Shaping an antibody against a Bacillus HPr protein

An exposed helical phenylalanine, with a leucine beside it and a run of strands nearby, marks this site on the HPr family phosphocarrier protein of Bacillus mesophilus. The binder is an antibody Fv, numbered sequentially along each chain. Every structure and binding change here is computed by a model, and none is measured.

Target: MKSGRINAKDMVTIVQTANNFKSSIVLHVENKIVDVKSFLGLTVSLLSKSSPYKLEVHGDDEEVAKKEMKEAFKEYGIEVEV

Starting design: VH: QVQLVQSGAEVKKPGSSVKVSCKASGGSFRNSYVSWVRQAPGQGLEWMGWIVPILNMPNYAQKFQGRVIITADESSNTAYMELNSLKSEDTAVYYCAKWDYGTYYDSDYNPDGNSPIWGQGTMVTVSS VL: DIVLTQTPLSLPVSLGDQASISCRSSQSLLGRYGNTKLHWYLQKPGQSPKLLIYKVSNRASGVPDRFSGSGSGTDFTLKISRVEAEDLGVYFCSQETITAEYTFGAGTKLELK

Predicted starting complex, target first:
Amino acid sequence: MKSGRINAKDMVTIVQTANNFKSSIVLHVENKIVDVKSFLGLTVSLLSKSSPYKLEVHGDDEEVAKKEMKEAFKEYGIEVEV
Amino acid sequence: QVQLVQSGAEVKKPGSSVKVSCKASGGSFRNSYVSWVRQAPGQGLEWMGWIVPILNMPNYAQKFQGRVIITADESSNTAYMELNSLKSEDTAVYYCAKWDYGTYYDSDYNPDGNSPIWGQGTMVTVSS
Amino acid sequence: DIVLTQTPLSLPVSLGDQASISCRSSQSLLGRYGNTKLHWYLQKPGQSPKLLIYKVSNRASGVPDRFSGSGSGTDFTLKISRVEAEDLGVYFCSQETITAEYTFGAGTKLELK
């Protein structure tokens, strides 16, 4: 597990993973909904807001996307509910 | 309405520095990044960098790395761009632009992030 | 690293004409599932640029439906079905990287004959 705060390269990795899927992928955090395919929106959400984080995934490949995205976040110590 | 108001025109000598300010009025930078773009007279647009003000996290175009410093004071809703070691080819209008990122229910601003707001531009002239 | 080449650099028109502006990228901008970050701006004389079209084909808020964008890979087109006086100015294409870094084309001036 990576120590310290998640950095810009880690955010790019998460965004690139999200962009591999046809499904829409959004993160619910506090009272906001953020497109996980957006680097800057995701970065601000993860660095300035607190858990819980909830993924909402809809589309033809949503089951694979849910699994892969949950693992992608977890690699950087970020727990998301699906 | 949110507006970006930039500092006034400046005339500078080669080798000096300029610092342009960009203040948001009627809104905040809380869910935004601020991009800096310049346009030399009669020429196209050139991206210089951005900053995420709430994180104080800048990113610079490679051409300007080492010469530009982009900062922000989130509490005053003001971003700054400082360009050092000025040359005559740095003569341009300098724009700030505010982009909102990825939030649907932001109480301060409700954009989808698709329509940036531009400042009025700041003419910087570098001459003898 | 990406160079965007616009053609033509000047496009004289009469009001009511259809106008078509090309933007060609030096590298493929293939995005997955509507994520090709190729955008179009209009800059009117004495004004800041304004976003017209984002992600190839989506009109920004308040942009009339006479503006349309299309394309993929390396070739992109902005069309104006019936040019109006308020459409005159310089049109720029731009591309945006995953980290919101931008490159702009040199511009196409839409002007009256």

Should heavy-chain T103V with light-chain T99I go into affinity maturation? The threonines, in CDR-H3 and CDR-L3, touch target K32 and F39 respectively. Yes, predicted binding improves, and both are kept. The valine adds target V34 and G41, while the isoleucine stays on F39. Trading hydroxyls for hydrocarbon probably suits these nonpolar neighbors.

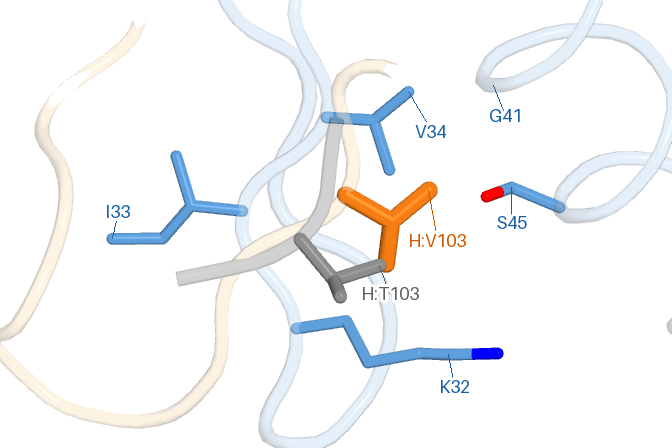
Heavy-chain T103V near target K32, V34 and G41, with old side chains gray, new ones orange and target residues blue. Each close-up shows one of several predicted models, with close polar atoms joined by dashes; the text follows the consensus of the predictions, so the two can differ.

Does heavy-chain Y101D/Y105F lose affinity? In CDR-H3, Y101 covers target L40, G41 and V44, and Y105 touches target N31 and K32. Yes, predicted affinity falls. The phenylalanine keeps its contacts, but the aspartate exchanges its packing for a backbone hydrogen bond with target S38, probably poor compensation for uncovering a hydrophobic patch.

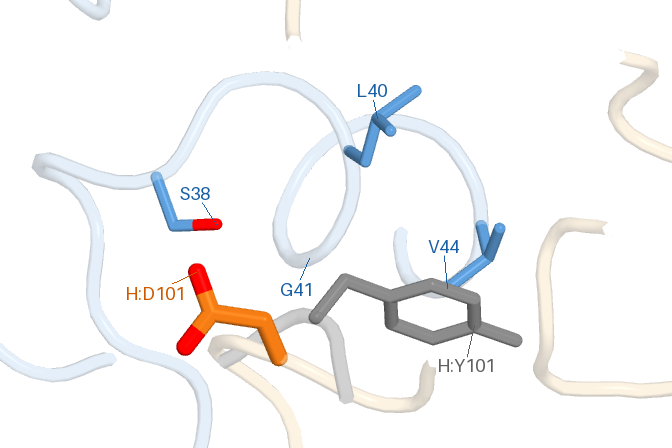
Heavy-chain Y101D near target S38, L40 and V44.

Is heavy-chain G102L/Y109G/G113Y a better binder than the best design so far? G102 makes a backbone hydrogen bond with target D35, Y109 touches target V26 and I33, and G113 has no steady partner. Yes, it is predicted to be, and all three carry forward. The leucine lies against target K32, while the other two make no steady contact. Heavy-chain V103 now pairs its backbone with target I33, so a better-seated loop may explain the gain.

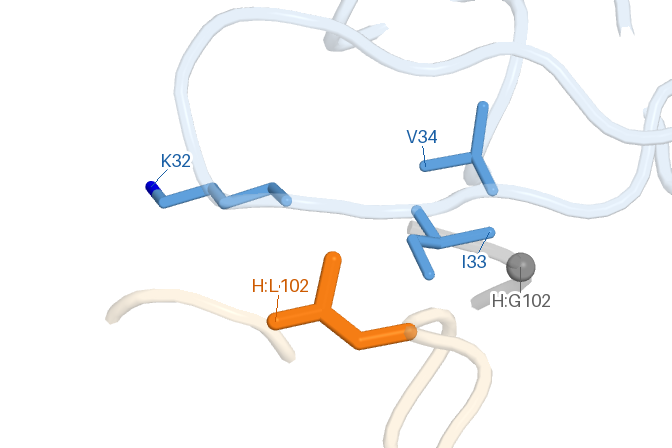
Heavy-chain G102L near target K32, I33 and V34, with the old binder laid onto the new pose.

Is binding lost with heavy-chain Y101M and light-chain Y33V? The first tyrosine touches target G41 and V44, the second, in CDR-L1, target F21 and K22. Yes, modelled binding declines. Methionine adds target L40, but valine retains only K22. The lost aromatic contact or methionine's flexibility could be responsible.

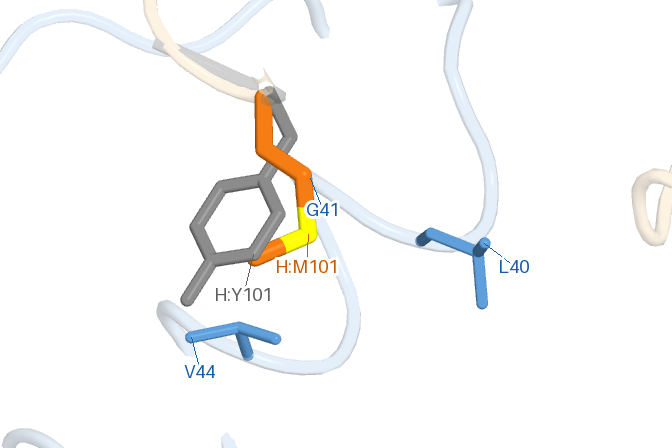
Heavy-chain Y101M near target L40, G41 and V44.

Where does heavy-chain N31D/Y101L land against the best design so far? N31, in CDR-H1, hydrogen-bonds to target K32, and Y101 still touches target G41 and V44. Above it in predicted binding, so both stay. The aspartate forms salt bridges with target K32 and K49, and the leucine adds target L40. Charge pairing and a compact hydrophobic fit may both help.

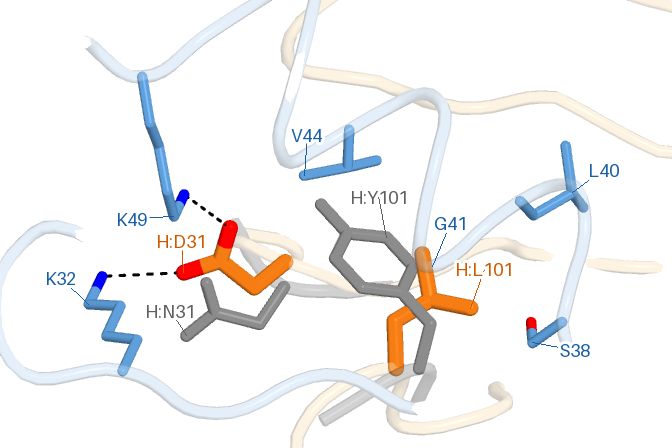
Heavy-chain N31D/Y101L near target K32, K49, L40 and V44.

Should heavy-chain L101Y/V103T advance? L101 covers target L40, G41 and V44, and V103 lies along target I33, V34 and D35. No, these reversions sharply undermine predicted binding. Tyrosine gives up L40, and threonine gives up D35 while keeping the backbone bond. Both sites seem to prefer wholly aliphatic side chains.

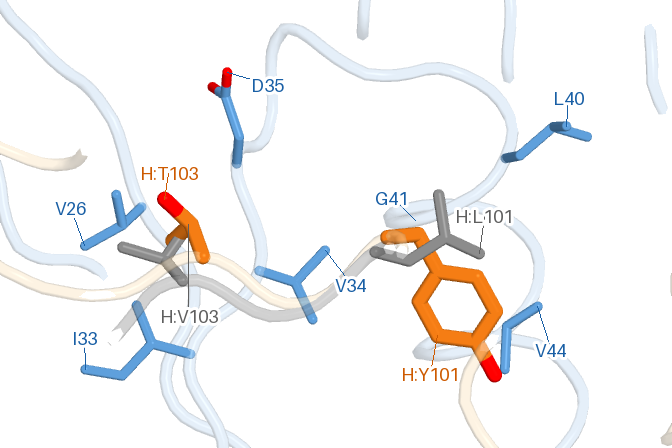
Heavy-chain L101Y/V103T near target I33, V34, D35 and L40.

Does heavy-chain S32T/Y105L lose affinity? S32 has no steady partner, while Y105 touches target I33 and hydrogen-bonds to target E56. No, it gains predicted affinity, and both mutations are adopted. Threonine remains without a partner, leucine sits on target V26 and I33, and heavy-chain G109 gains a backbone hydrogen bond to target S24. Nonpolar packing here may be worth more than the tyrosine's hydrogen bond.

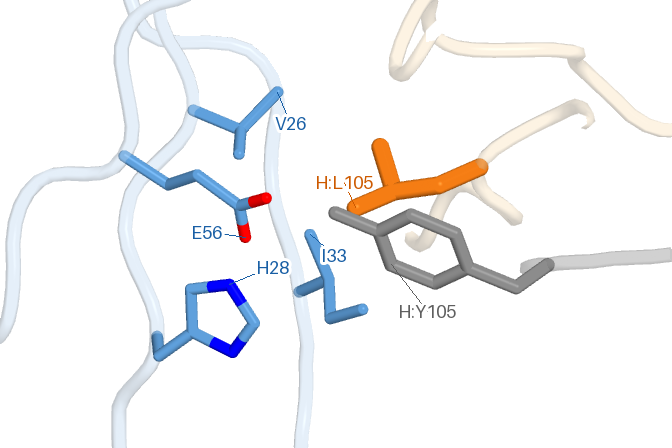
Heavy-chain Y105L near target V26, I33 and E56.

Does heavy-chain V103I with light-chain Y33V/I99V beat the best design so far? In order, the old residues touch target I33 and V34, target N20 through K22, and target F39. No, predicted binding is about equal, so nothing is kept. Isoleucine adds target V26 and D35, while the valines hold K22 alone and F39. Gains and losses may cancel.

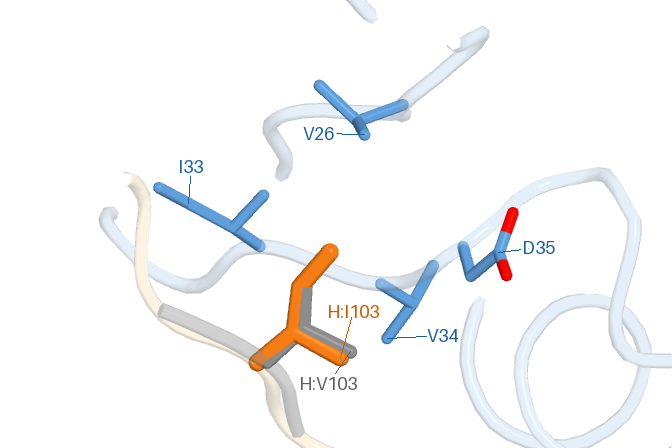
Heavy-chain V103I near target V26, I33, V34 and D35.

Is binding lost with heavy-chain L101P/V103G? L101 covers the target's L40 patch, and V103 its I33 and V34. Yes, modelled binding drops steeply. Proline reaches only target G41, and glycine keeps just the backbone bond to I33. That bond apparently cannot stand in for side-chain packing.

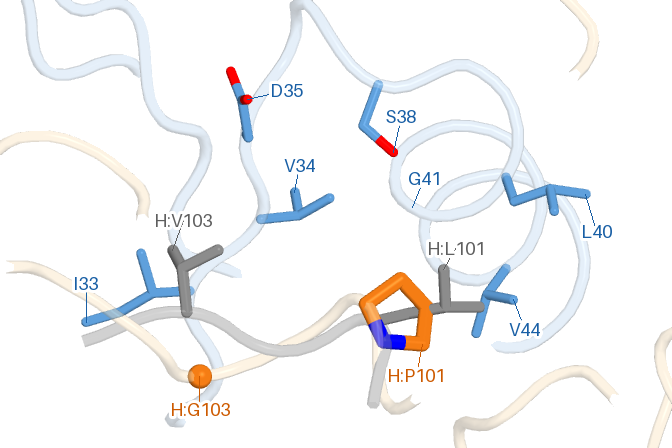
Heavy-chain L101P/V103G near target I33, V34, L40 and G41.

Where does heavy-chain D31N/V103T/L105Y land? D31 pairs with target K32 and K49, V103 touches target I33 and V34, and L105 target V26 and I33. Far below the best design so far, by prediction. The salt bridges vanish, threonine loses V34, and tyrosine leaves V26 to hydrogen-bond with target H28 and E56. These new bonds seem unable to repay the combined losses.

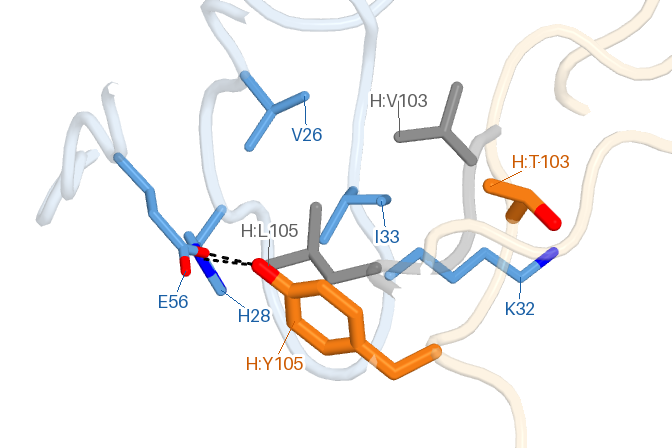
Heavy-chain V103T/L105Y near target V26, H28, I33 and E56, with the old binder laid onto the new pose.

Should heavy-chain P111M with light-chain N35Q go forward? The proline rests on target V26, the asparagine on target K37. It is optional, as predicted binding seems unaffected, and neither is retained. Methionine adds target S24 and D35, and glutamine moves to target N19. Heavy-chain Y113 loses its packing against D35, so contacts may simply be redistributed.

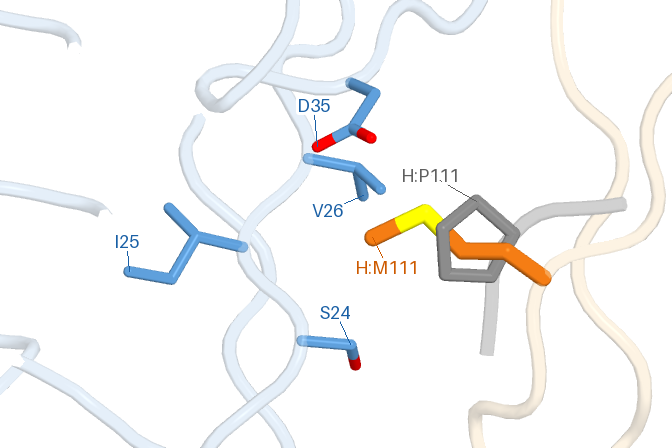
Heavy-chain P111M near target S24, V26 and D35.

Does heavy-chain D31T/L102G lose affinity? Both old residues engage target K32, and D31 also pairs with target K49. Yes, computed affinity falls. Threonine touches K32 without a charge, and glycine only grazes the strand. A new salt bridge from heavy-chain R30 to target E30 apparently does not make up for this.

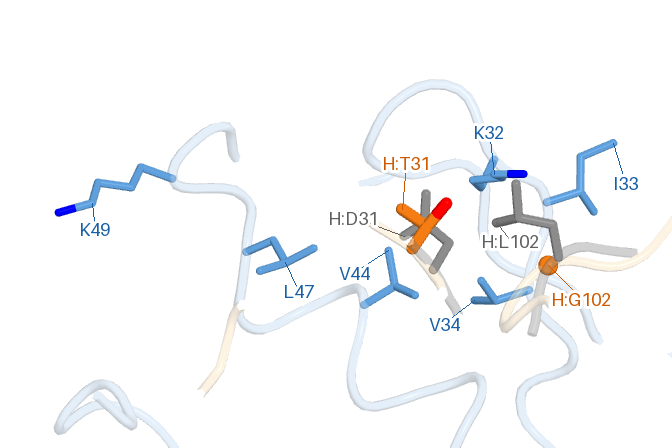
Heavy-chain D31T/L102G near target K32 and K49.

Is heavy-chain L101F/L102G/L105Y better than the best design so far? The leucines cover, in order, the target's L40 patch, its K32, and its V26 and I33. No, it is predicted to be much worse. Tyrosine keeps both partners, but phenylalanine and glycine make no steady contact. Hydrophobicity alone seems insufficient at heavy-chain 101, though the glycine may also unsettle the loop.

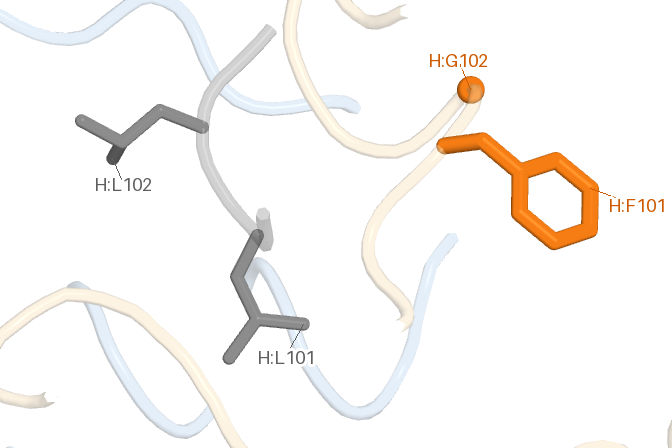
Heavy-chain L101F/L102G, with the old binder laid onto the new pose and no target residue close enough to draw.

Is binding lost with heavy-chain Y33T and light-chain Y33N? The first tyrosine touches target L40, the second target N20, F21 and K22. No, predicted binding is preserved, though neither is adopted. Threonine still reaches L40, and asparagine touches K22 and hydrogen-bonds to the N20 backbone. Neither ring appears essential.

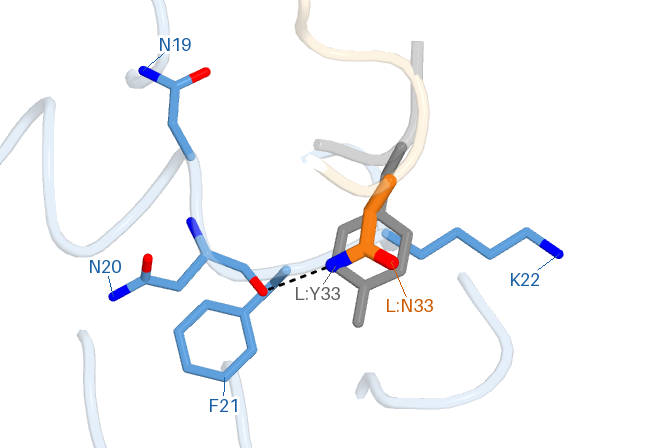
Light-chain Y33N near target N20, F21 and K22.

Where does heavy-chain L101R/G109Q land? L101 covers the target's L40 patch, and G109 makes its backbone bond to target S24. Far below the best design so far in predicted binding. Neither new residue finds a steady partner, the pose shifts, and heavy-chain D31 loses both salt bridges. A long, charged arginine probably suits the hydrophobic patch poorly, though glutamine may contribute.

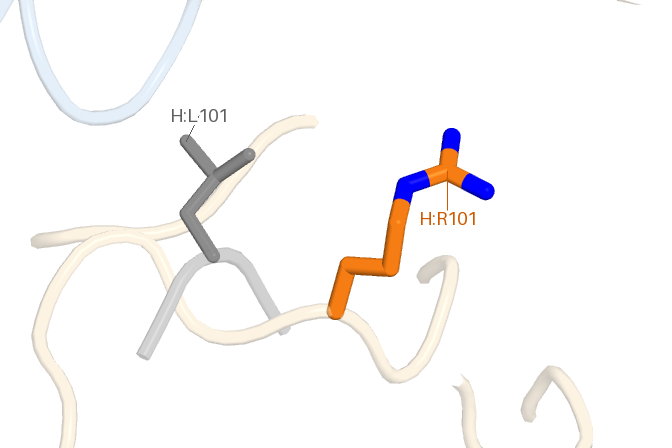
Heavy-chain L101R, with the old binder laid onto the new pose and no target residue close enough to draw.

The best design overall carries heavy-chain N31D/S32T/Y101L/G102L/T103V/Y105L/Y109G/G113Y and light-chain T99I. It is predicted to bind far better than the start, with a confidently modelled interface.

Final design: VH: QVQLVQSGAEVKKPGSSVKVSCKASGGSFRDTYVSWVRQAPGQGLEWMGWIVPILNMPNYAQKFQGRVIITADESSNTAYMELNSLKSEDTAVYYCAKWDLLVYLDSDGNPDYNSPIWGQGTMVTVSS VL: DIVLTQTPLSLPVSLGDQASISCRSSQSLLGRYGNTKLHWYLQKPGQSPKLLIYKVSNRASGVPDRFSGSGSGTDFTLKISRVEAEDLGVYFCSQETIIAEYTFGAGTKLELK

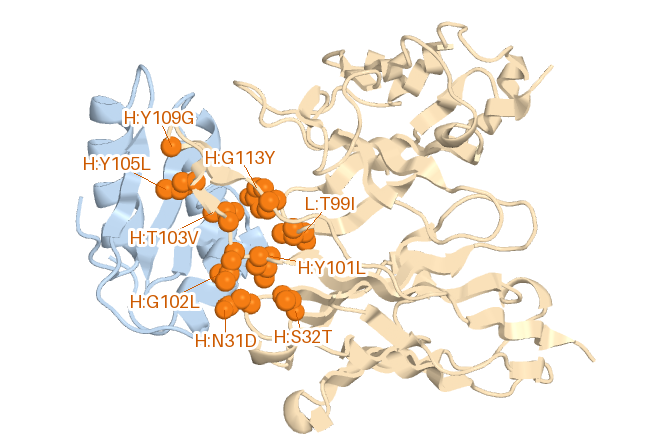
The final complex, with the target pale blue, the binder pale orange and changed side chains as orange spheres.

Although no mutation is tested alone, the predictions favor aliphatic side chains on CDR-H3: leucine at heavy-chain 101 over target L40, G41 and V44, leucine at 102 against target K32, valine or perhaps isoleucine at 103 along target I33 and V34, and leucine at 105 on target V26 and I33. They also favor aspartate at heavy-chain 31, between target K32 and K49, and a branched hydrophobic residue at light-chain 99 on target F39.

Position 33 of either chain appears more forgiving. The predictions argue against charged, aromatic or proline residues at heavy-chain 101, glycine at 102 or 103, threonine at 103, and giving up the negative charge that faces the target's lysine pair.